Designing a minibinder against a bacterial DUF559 domain-containing protein

The starting design is a 63-residue minibinder that rests two helices against its target, a bacterial DUF559 domain-containing protein.

Target sequence: MKSELERRFLQHLYETGRRLPDQAQPLLPDYPARPDFYYEEARACVFCDGPVHDQPEVRAEDDRVRGDLRDLGYRMIVIRYDQDLEEQTQKYADVFG

Starting binder: MSEIRESALKRLLNIFYELMIYEAEEKIRKQGDPTEDDYDEFFANTKEKAEEFVEEMKEKAEQ

Modelled complex:
């Protein structure tokens, strides 16, 4: 299922009482990209990276896009498939609560 | 169920629905020559998935 990591992320936030995103898959107004989730107050983009993002070409494109978003003032949060969800969300408690 | 928990479930439903709608639209776009029945099927499945997800979360909260 294409959205399994995204589903597990949302479920984890809900079950742990953390702040849920304001939008899913929004088209950003000032850059041609769609983060998986967006937090308006923190101006934070969340990307859920599955195994395909370990490929060098995908990583290079990710670095370019996410660098551009940082230059525009967006905060970048990457949730990886191969790391513990609680550890990753706890790292950004100022955004996720 | 408290008002805070119910409000969080409504937000979860809306967010998950947005995610599923995006996936349905991507699937339709890749399917050359989609019919009206194809659109109806995709959106009906999307609604069902979102409702199932939120119902599962509701049941866990009521343990």
């Amino acid at each position: 299922m294409k959205s399994e990591l995204e589903r597990r992320f949302l479920q984890h936030l809900y079950e742990t009482g953390r702040r849920l995103p304001d939008q899913a898959q929004p088209l950003l107004p000032d850059y041609p990209a769609r983060p998986d989730f967006y937090y308006e107050e923190a101006r934070a983009c969340v990307f859920c990276d599955g195994p395909v993002h370990d490929q060098p070409e995908v990583r290079a494109e990710d670095d370019r896009v996410r660098g551009d978003l940082r230059d525009l003032g967006y905060r970048m949060i990457v949730i990886r498939y191969d790391q513990d969800l609680e550890e990753q969300t706890q790292k950004y408690a100022d955004v996720f609560g | 169920m408290s008002e805070i928990r119910e409000s969080a479930l409504k937000r979860l439903l809306n967010i998950f629905y947005e995610l599923m709608i995006y996936e349905a639209e991507e699937k339709i776009r890749k399917q050359g020559d989609p019919t009206e029945d194809d659109y109806d099927e995709f959106f009906a499945n999307t609604k069902e998935k979102a409702e199932e997800f939120v119902e599962e979360m509701k049941e866990k909260a009521e343990q």

The first helix supplies most of the interface. Its Leu12 and Ile15 cover a hydrophobic patch formed by target Leu10, Tyr14, Leu20, Pro21 and Phe37, while the second helix lies along target Arg7, Gln11, Tyr14 and Glu15. All structures and binding outcomes here are computed, with no measurements behind them. Each step mutates the reference, meaning the best binder so far.

Step 1. What follows from Glu23Lys, Phe53Met and Glu56Ser? Glu23 hydrogen-bonds to target Ser3, Phe53 lies against target Arg7 and Gln11, and Glu56 grazes that arginine.

Prediction: The variant ranks lower and cannot be placed reliably, so the starting design stays. Losing hydrogen bonds and aromatic packing may both contribute.

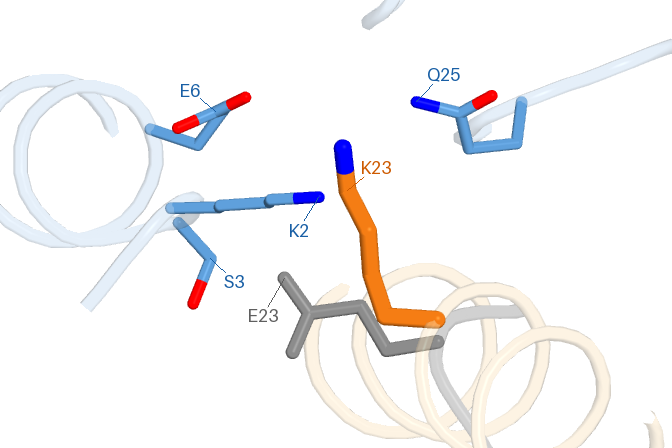
Glu23Lys near target Lys2, Ser3 and Glu6, with the old side chain gray, the new one orange and target residues blue. The close-ups each come from a single predicted structure, whose polar contacts are dashed; the discussion ignores those that don't recur across predictions.

Step 2. How do Ile15Val, Lys30Glu and Lys60Arg fare? Ile15 sits in the hydrophobic patch, Lys30 is near the like charge of target Lys2, and Lys60 forms a salt bridge with target Glu15.

Prediction: The modelled interface improves, and all three mutations enter the reference. Val15 still touches target Leu10, Pro21 and Phe37, though not Leu20, and Arg60 keeps the bridge. Glu30 pairs with target Lys2, turning repulsion into attraction, a plausible source of the gain.

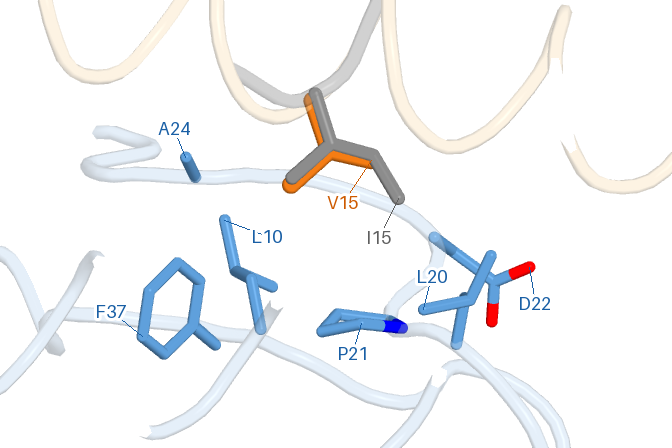
Ile15Val among target Leu10, Leu20, Pro21 and Phe37.

Step 3. What about Arg5Val, Leu19His and Arg60Lys? In the first helix, Arg5 hydrogen-bonds to target Tyr14 and Leu19 meets target Ser3 and Glu6. Arg60 pairs with target Glu15.

Prediction: This set is expected to hurt and is dropped. Val5 only brushes the tyrosine, His19 retains the glutamate contact but not the serine, and Lys60 keeps the bridge. Thinner contact along the first helix may be responsible.

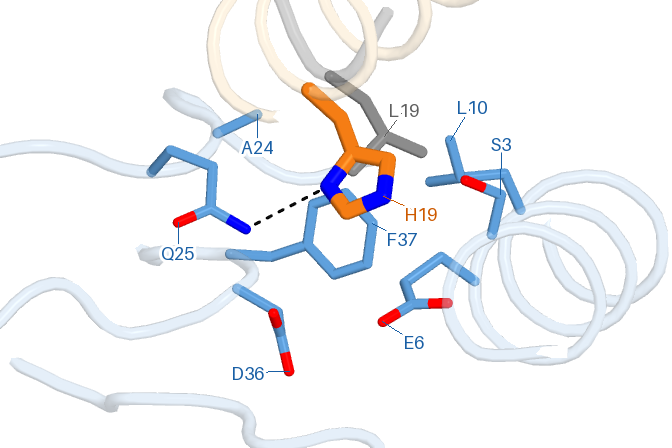
Leu19His beside target Ser3, Glu6 and Phe37.

Step 4. Where do Leu9Lys, Leu19Ile and Glu30Asp lead? Leu9 rests on target Tyr14, Leu19 touches target Ser3 and Glu6, and Glu30 bridges to target Lys2.

Prediction: The design ranks far lower, with no dependable bound arrangement, and the reference stands. A charge at a packing position, branching close to the helix backbone and a shorter acid could each disturb the fit.

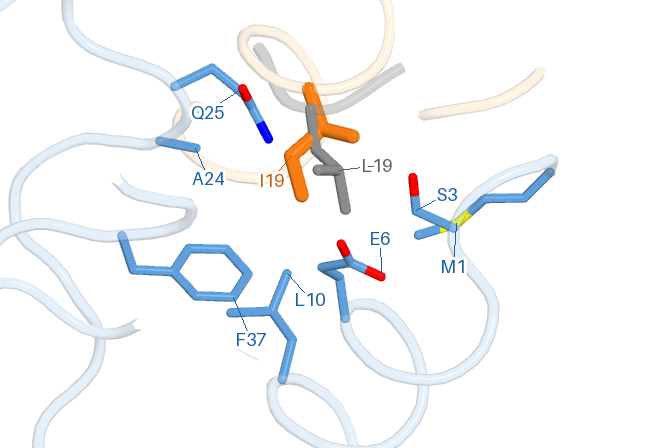
Leu19Ile with target Ser3, Glu6, Leu10 and Phe37.

Step 5. What do Arg5Phe, Leu12Met and Glu18His do? Arg5 hydrogen-bonds to target Tyr14, Leu12 nestles among target Leu10, Tyr14 and Leu20, and Glu18 hydrogen-bonds to the backbone of target Ala24.

Prediction: They are computed to be strongly unfavorable and are discarded. The binder's position becomes uncertain. Flexible methionine may fill the patch less well, and both hydrogen bonds are at risk.

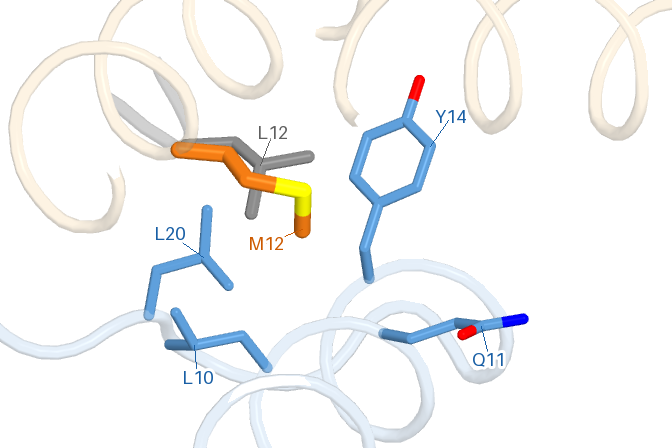
Leu12Met amid target Leu10, Tyr14 and Leu20.

Step 6. How does the binder respond to Ala8Met, Arg11Tyr and Glu18Ile? Ala8 touches target Tyr14. Arg11 lies on target Leu20, hydrogen-bonds to the Pro21 backbone and pairs with Asp22. Glu18 engages the backbone of target Ala24.

Prediction: It is predicted to bind far worse, leaving the reference unchanged. No clear placement emerges, but tyrosine cannot form the salt bridge, nor isoleucine the side-chain hydrogen bond, which suggests lost polar anchoring.

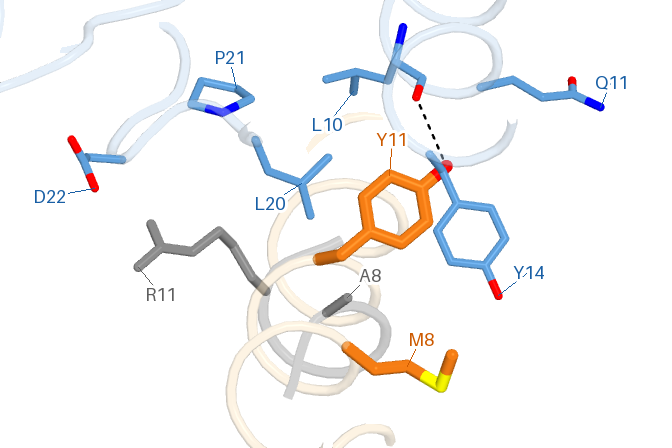
Arg11Tyr and Ala8Met near target Tyr14, Leu20, Pro21 and Asp22.

Step 7. What comes of Arg5Leu, Glu18Tyr and Leu19Ile? Arg5 and Glu18 hydrogen-bond to target Tyr14 and Ala24 respectively, and Leu19 lies against target Ser3 and Glu6.

Prediction: The variant falls far below the reference and is set aside, its contacts unresolved. Both hydrogen-bonding residues are replaced again, as in step 5, which may explain the similar result.

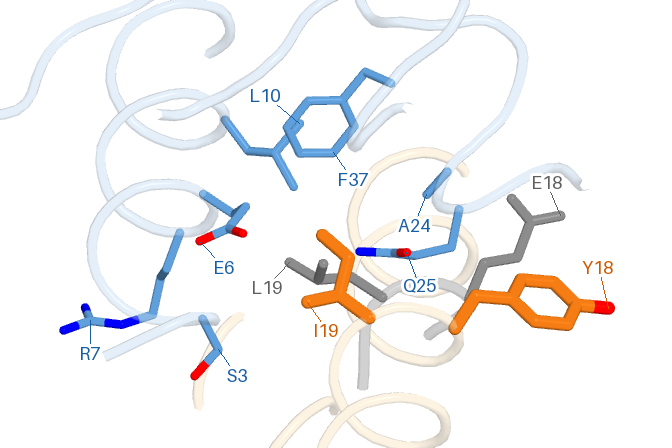
Leu19Ile and Glu18Tyr beside target Ser3, Glu6 and Ala24.

Step 8. How do Arg5His, Val15Ala and Tyr22Asp compare? Arg5 bonds to target Tyr14, Val15 contacts target Leu10, Pro21 and Phe37, and Tyr22 leans on target Gln25 and Arg34.

Prediction: They are expected to hurt greatly, and none is kept. The model finds no convincing fit, perhaps because alanine and aspartate offer too little packing surface.

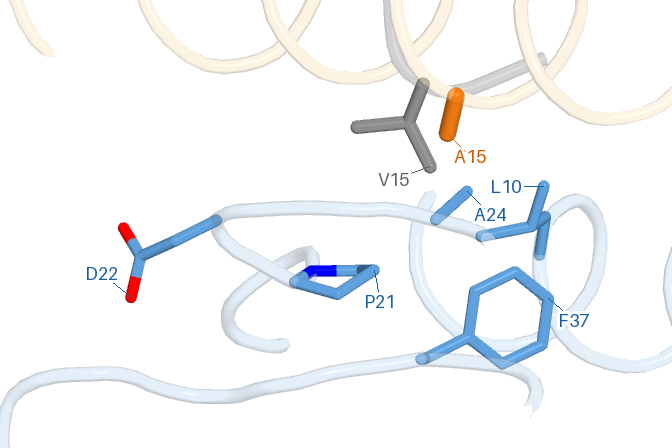
Val15Ala facing target Leu10, Pro21 and Phe37.

Step 9. What happens with Val15Ile, Met20Arg and Arg60Leu? Val15 occupies the hydrophobic patch, Met20 in the same helix touches target Met1, and Arg60 pairs with target Glu15.

Prediction: The modelled interface deteriorates sharply, so the reference holds. Ile15 also reaches target Asp22 and Gln23, and Arg20 hydrogen-bonds to target Ser3, which binder Leu19 no longer touches. Leu60 meets target Glu15 without balancing its charge, a loss that may outweigh the added contacts.

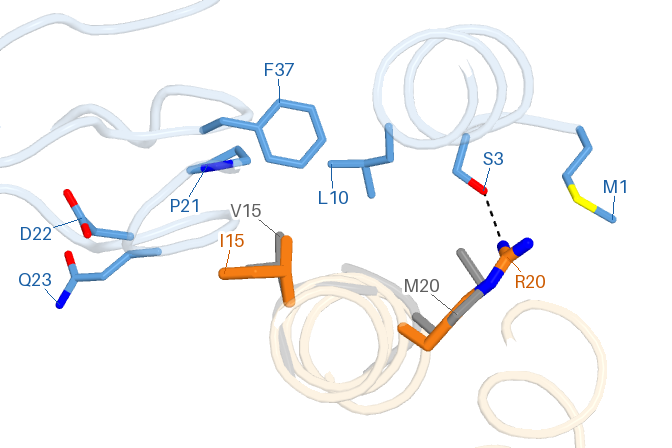
Val15Ile and Met20Arg with target Met1, Ser3, Pro21 and Phe37.

Step 10. What is the effect of Leu9Phe, Arg11Glu and Tyr22Leu? Leu9 contacts target Tyr14, Arg11 grips target Leu20, Pro21 and Asp22, and Tyr22 covers target Gln25 and Arg34.

Prediction: Binding is predicted to be much worse, and the set is dropped. Although the geometry is uncertain, Glu11 would probably repel target Asp22.

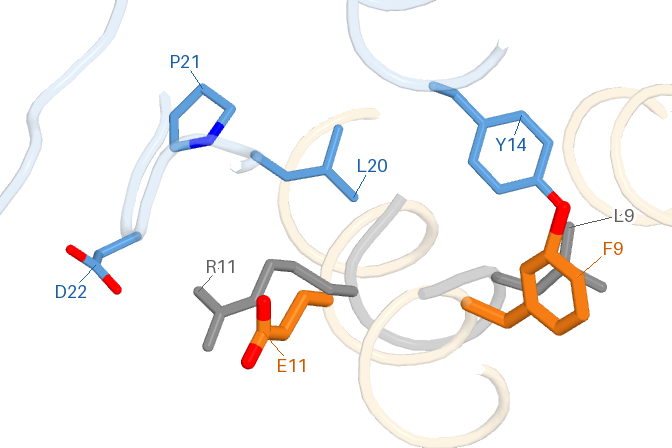
Arg11Glu and Leu9Phe near target Tyr14, Leu20 and Asp22.

Step 11. What if Arg11Glu comes with Glu18Val and Met57Ile? Arg11 pairs with target Asp22, Glu18 bonds to target Ala24, and Met57 in the second helix rests on target Gln11 and Tyr14.

Prediction: This also ranks far lower, without a trustworthy placement, and is discarded. The repeated charge reversal is a likely contributor, though it is never tested alone.

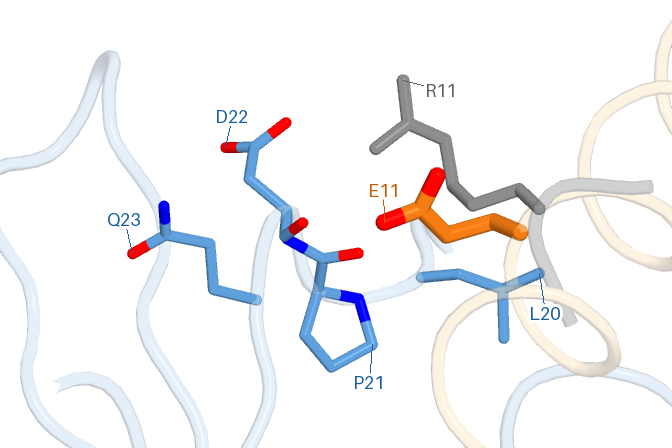
Arg11Glu, with the variant laid onto the earlier design's pose, beside target Leu20, Pro21 and Asp22.

Step 12. Where do Phe16Val, Glu30Pro and Phe53Tyr leave the design? Phe16 lies against target Arg7 and Leu10, Glu30 pairs with target Lys2, and Phe53 meets target Arg7 and Gln11.

Prediction: It ranks below the reference, which stays. Val16 only skims target Leu10, Pro30 makes no lasting contact, and Tyr53 retains just target Arg7. Contacts appear with target Ser3, Gln23 and Ala24, while others with Tyr14, Glu15 and Phe37 disappear. Removing a ring and putting proline in a helix may shift how the binder sits.

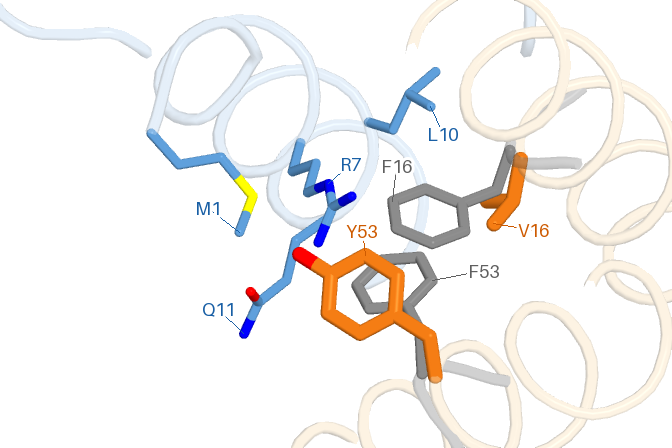
Phe53Tyr and Phe16Val around target Arg7, Leu10 and Gln11.

Step 13. What results from Arg11Lys, Leu13Lys and Ala61Gln? Arg11 holds target Leu20, Pro21 and Asp22, Leu13 has no regular target partner, and Ala61, late in the second helix, grazes target Tyr14.

Prediction: The variant is predicted to bind better and becomes the reference. Lys11 keeps the bridge to target Asp22, lies against it and Leu20, and hydrogen-bonds to the Leu20 backbone. Gln61 settles on target Tyr14, Glu23 regains a hydrogen bond to target Ser3, and Lys13 stays off the interface. Fuller coverage of the tyrosine, with the charge pair preserved, may account for the gain.

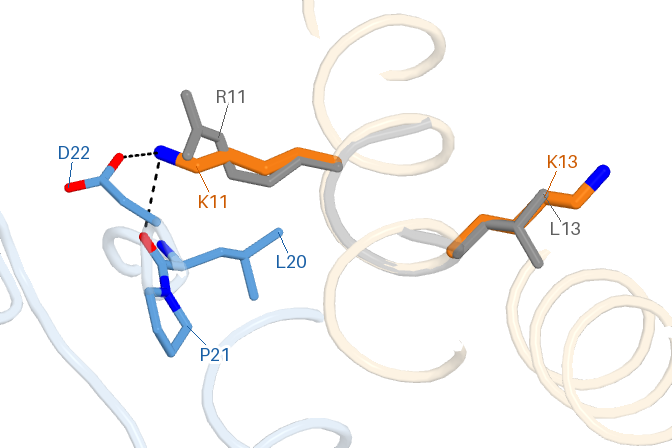
Arg11Lys and Leu13Lys with target Leu20, Pro21 and Asp22.

Step 14. How do Arg5Glu, Asp33Ile and Arg60Lys turn out? Arg5 now just brushes target Tyr14, Asp33 sits in a loop without stable target contact, and Arg60 bridges to target Glu15.

Prediction: The combination is computed to be unfavorable and is not kept. Neither Glu5 nor Ile33 engages the target, Lys60 scarcely reaches target Gln11 and Glu15, and Glu23 loses its bond to target Ser3. Arginine may hold the bridge more dependably, although lysine manages it in earlier designs.

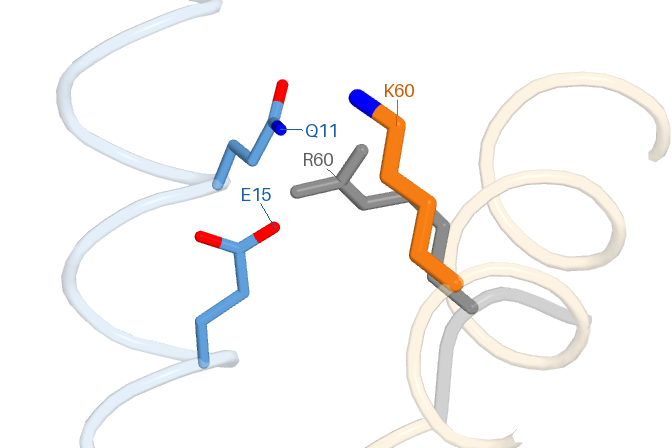
Arg60Lys opposite target Gln11 and Glu15.

Step 15. What do Val15Ile, Phe16Trp and Gln61Ser bring? Val15 meets target Leu10, Pro21 and Phe37, Phe16 meets target Arg7 and Leu10, and Gln61 rests on target Tyr14.

Prediction: The modelled interface deteriorates, and the reference remains. Ile15 again extends to target Asp22 and Gln23, while Lys11 loses its packing against that aspartate. Trp16 keeps the same partners, and Ser61 hardly reaches the tyrosine. Crowding or reduced tyrosine coverage could be the cause.

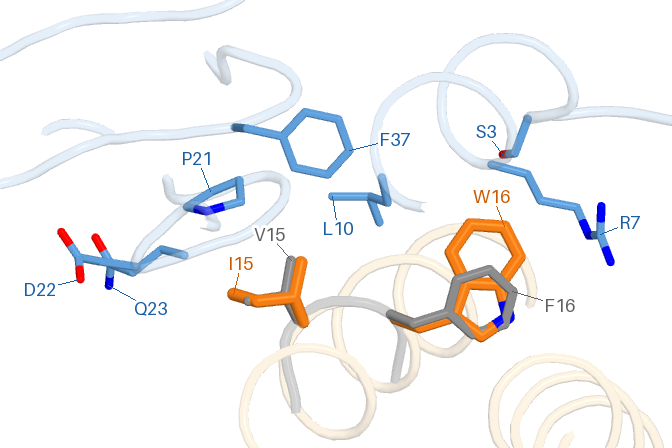
Val15Ile and Phe16Trp among target Arg7, Leu10, Asp22 and Phe37.

Step 16. What follows from Phe16Tyr, Phe42Val and Phe43Arg? Phe16 lies on target Arg7 and Leu10, while Phe42 and Phe43 in the second helix have no persistent target contact.

Prediction: The design ranks higher, and all three mutations are carried forward. Tyr16 keeps the same partners, and Val42 and Arg43 remain off the interface. Glu18 gains packing against target Ala24, and Leu19 against target Phe37. A small repositioning may help, but the contacts do not reveal which mutation matters.

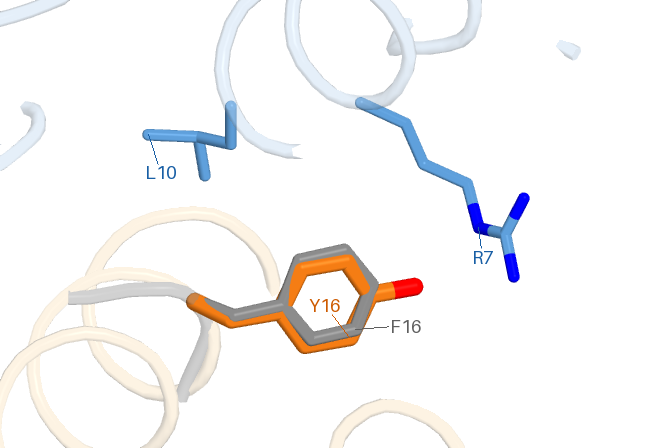
Phe16Tyr beside target Arg7 and Leu10.

The design from step 16 is the best overall. It ranks far above the start, and its interface is predicted with confidence.

Final binder: MSEIRESALKKLKNVYYELMIYEAEEKIREQGDPTEDDYDEVRANTKEKAEEFVEEMKERQEQ

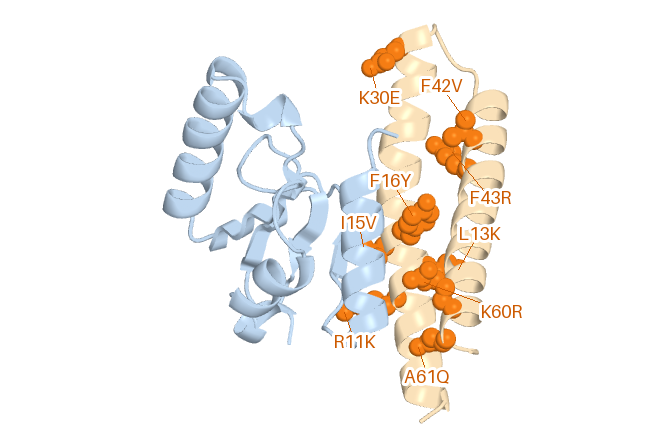
The final complex, with the target pale blue, the binder pale orange and side chains that differ from the start as orange spheres.

Because mutations always come in groups, preferences at single positions are inferences. The predictions favor a compact hydrophobic center, with binder Leu12, Val15 and Leu19 covering target Leu10, Tyr14, Leu20, Pro21 and Phe37. Binder Ala8, Leu9, Met57 and Gln61 surround target Tyr14, the glutamine adding a hydrogen bond. Aromatic rings suit binder positions 16 and 53, against target Arg7, and position 22, against target Gln25 and Arg34.

Around that center, the predictions favor matched polar groups: binder Lys11 with target Asp22, Arg60 with target Glu15, Glu56 with target Arg7, and Glu18 and Glu23 hydrogen-bonding to target Ala24 and Ser3. Binder Glu30 avoids a like charge near target Lys2, although that salt bridge is absent from the final interface. They disfavor sets that remove the positive charge at binder position 11 or 60, replace Glu18 or Leu19, make Val15 larger or smaller, or strip the rings from positions 16, 22 and 53.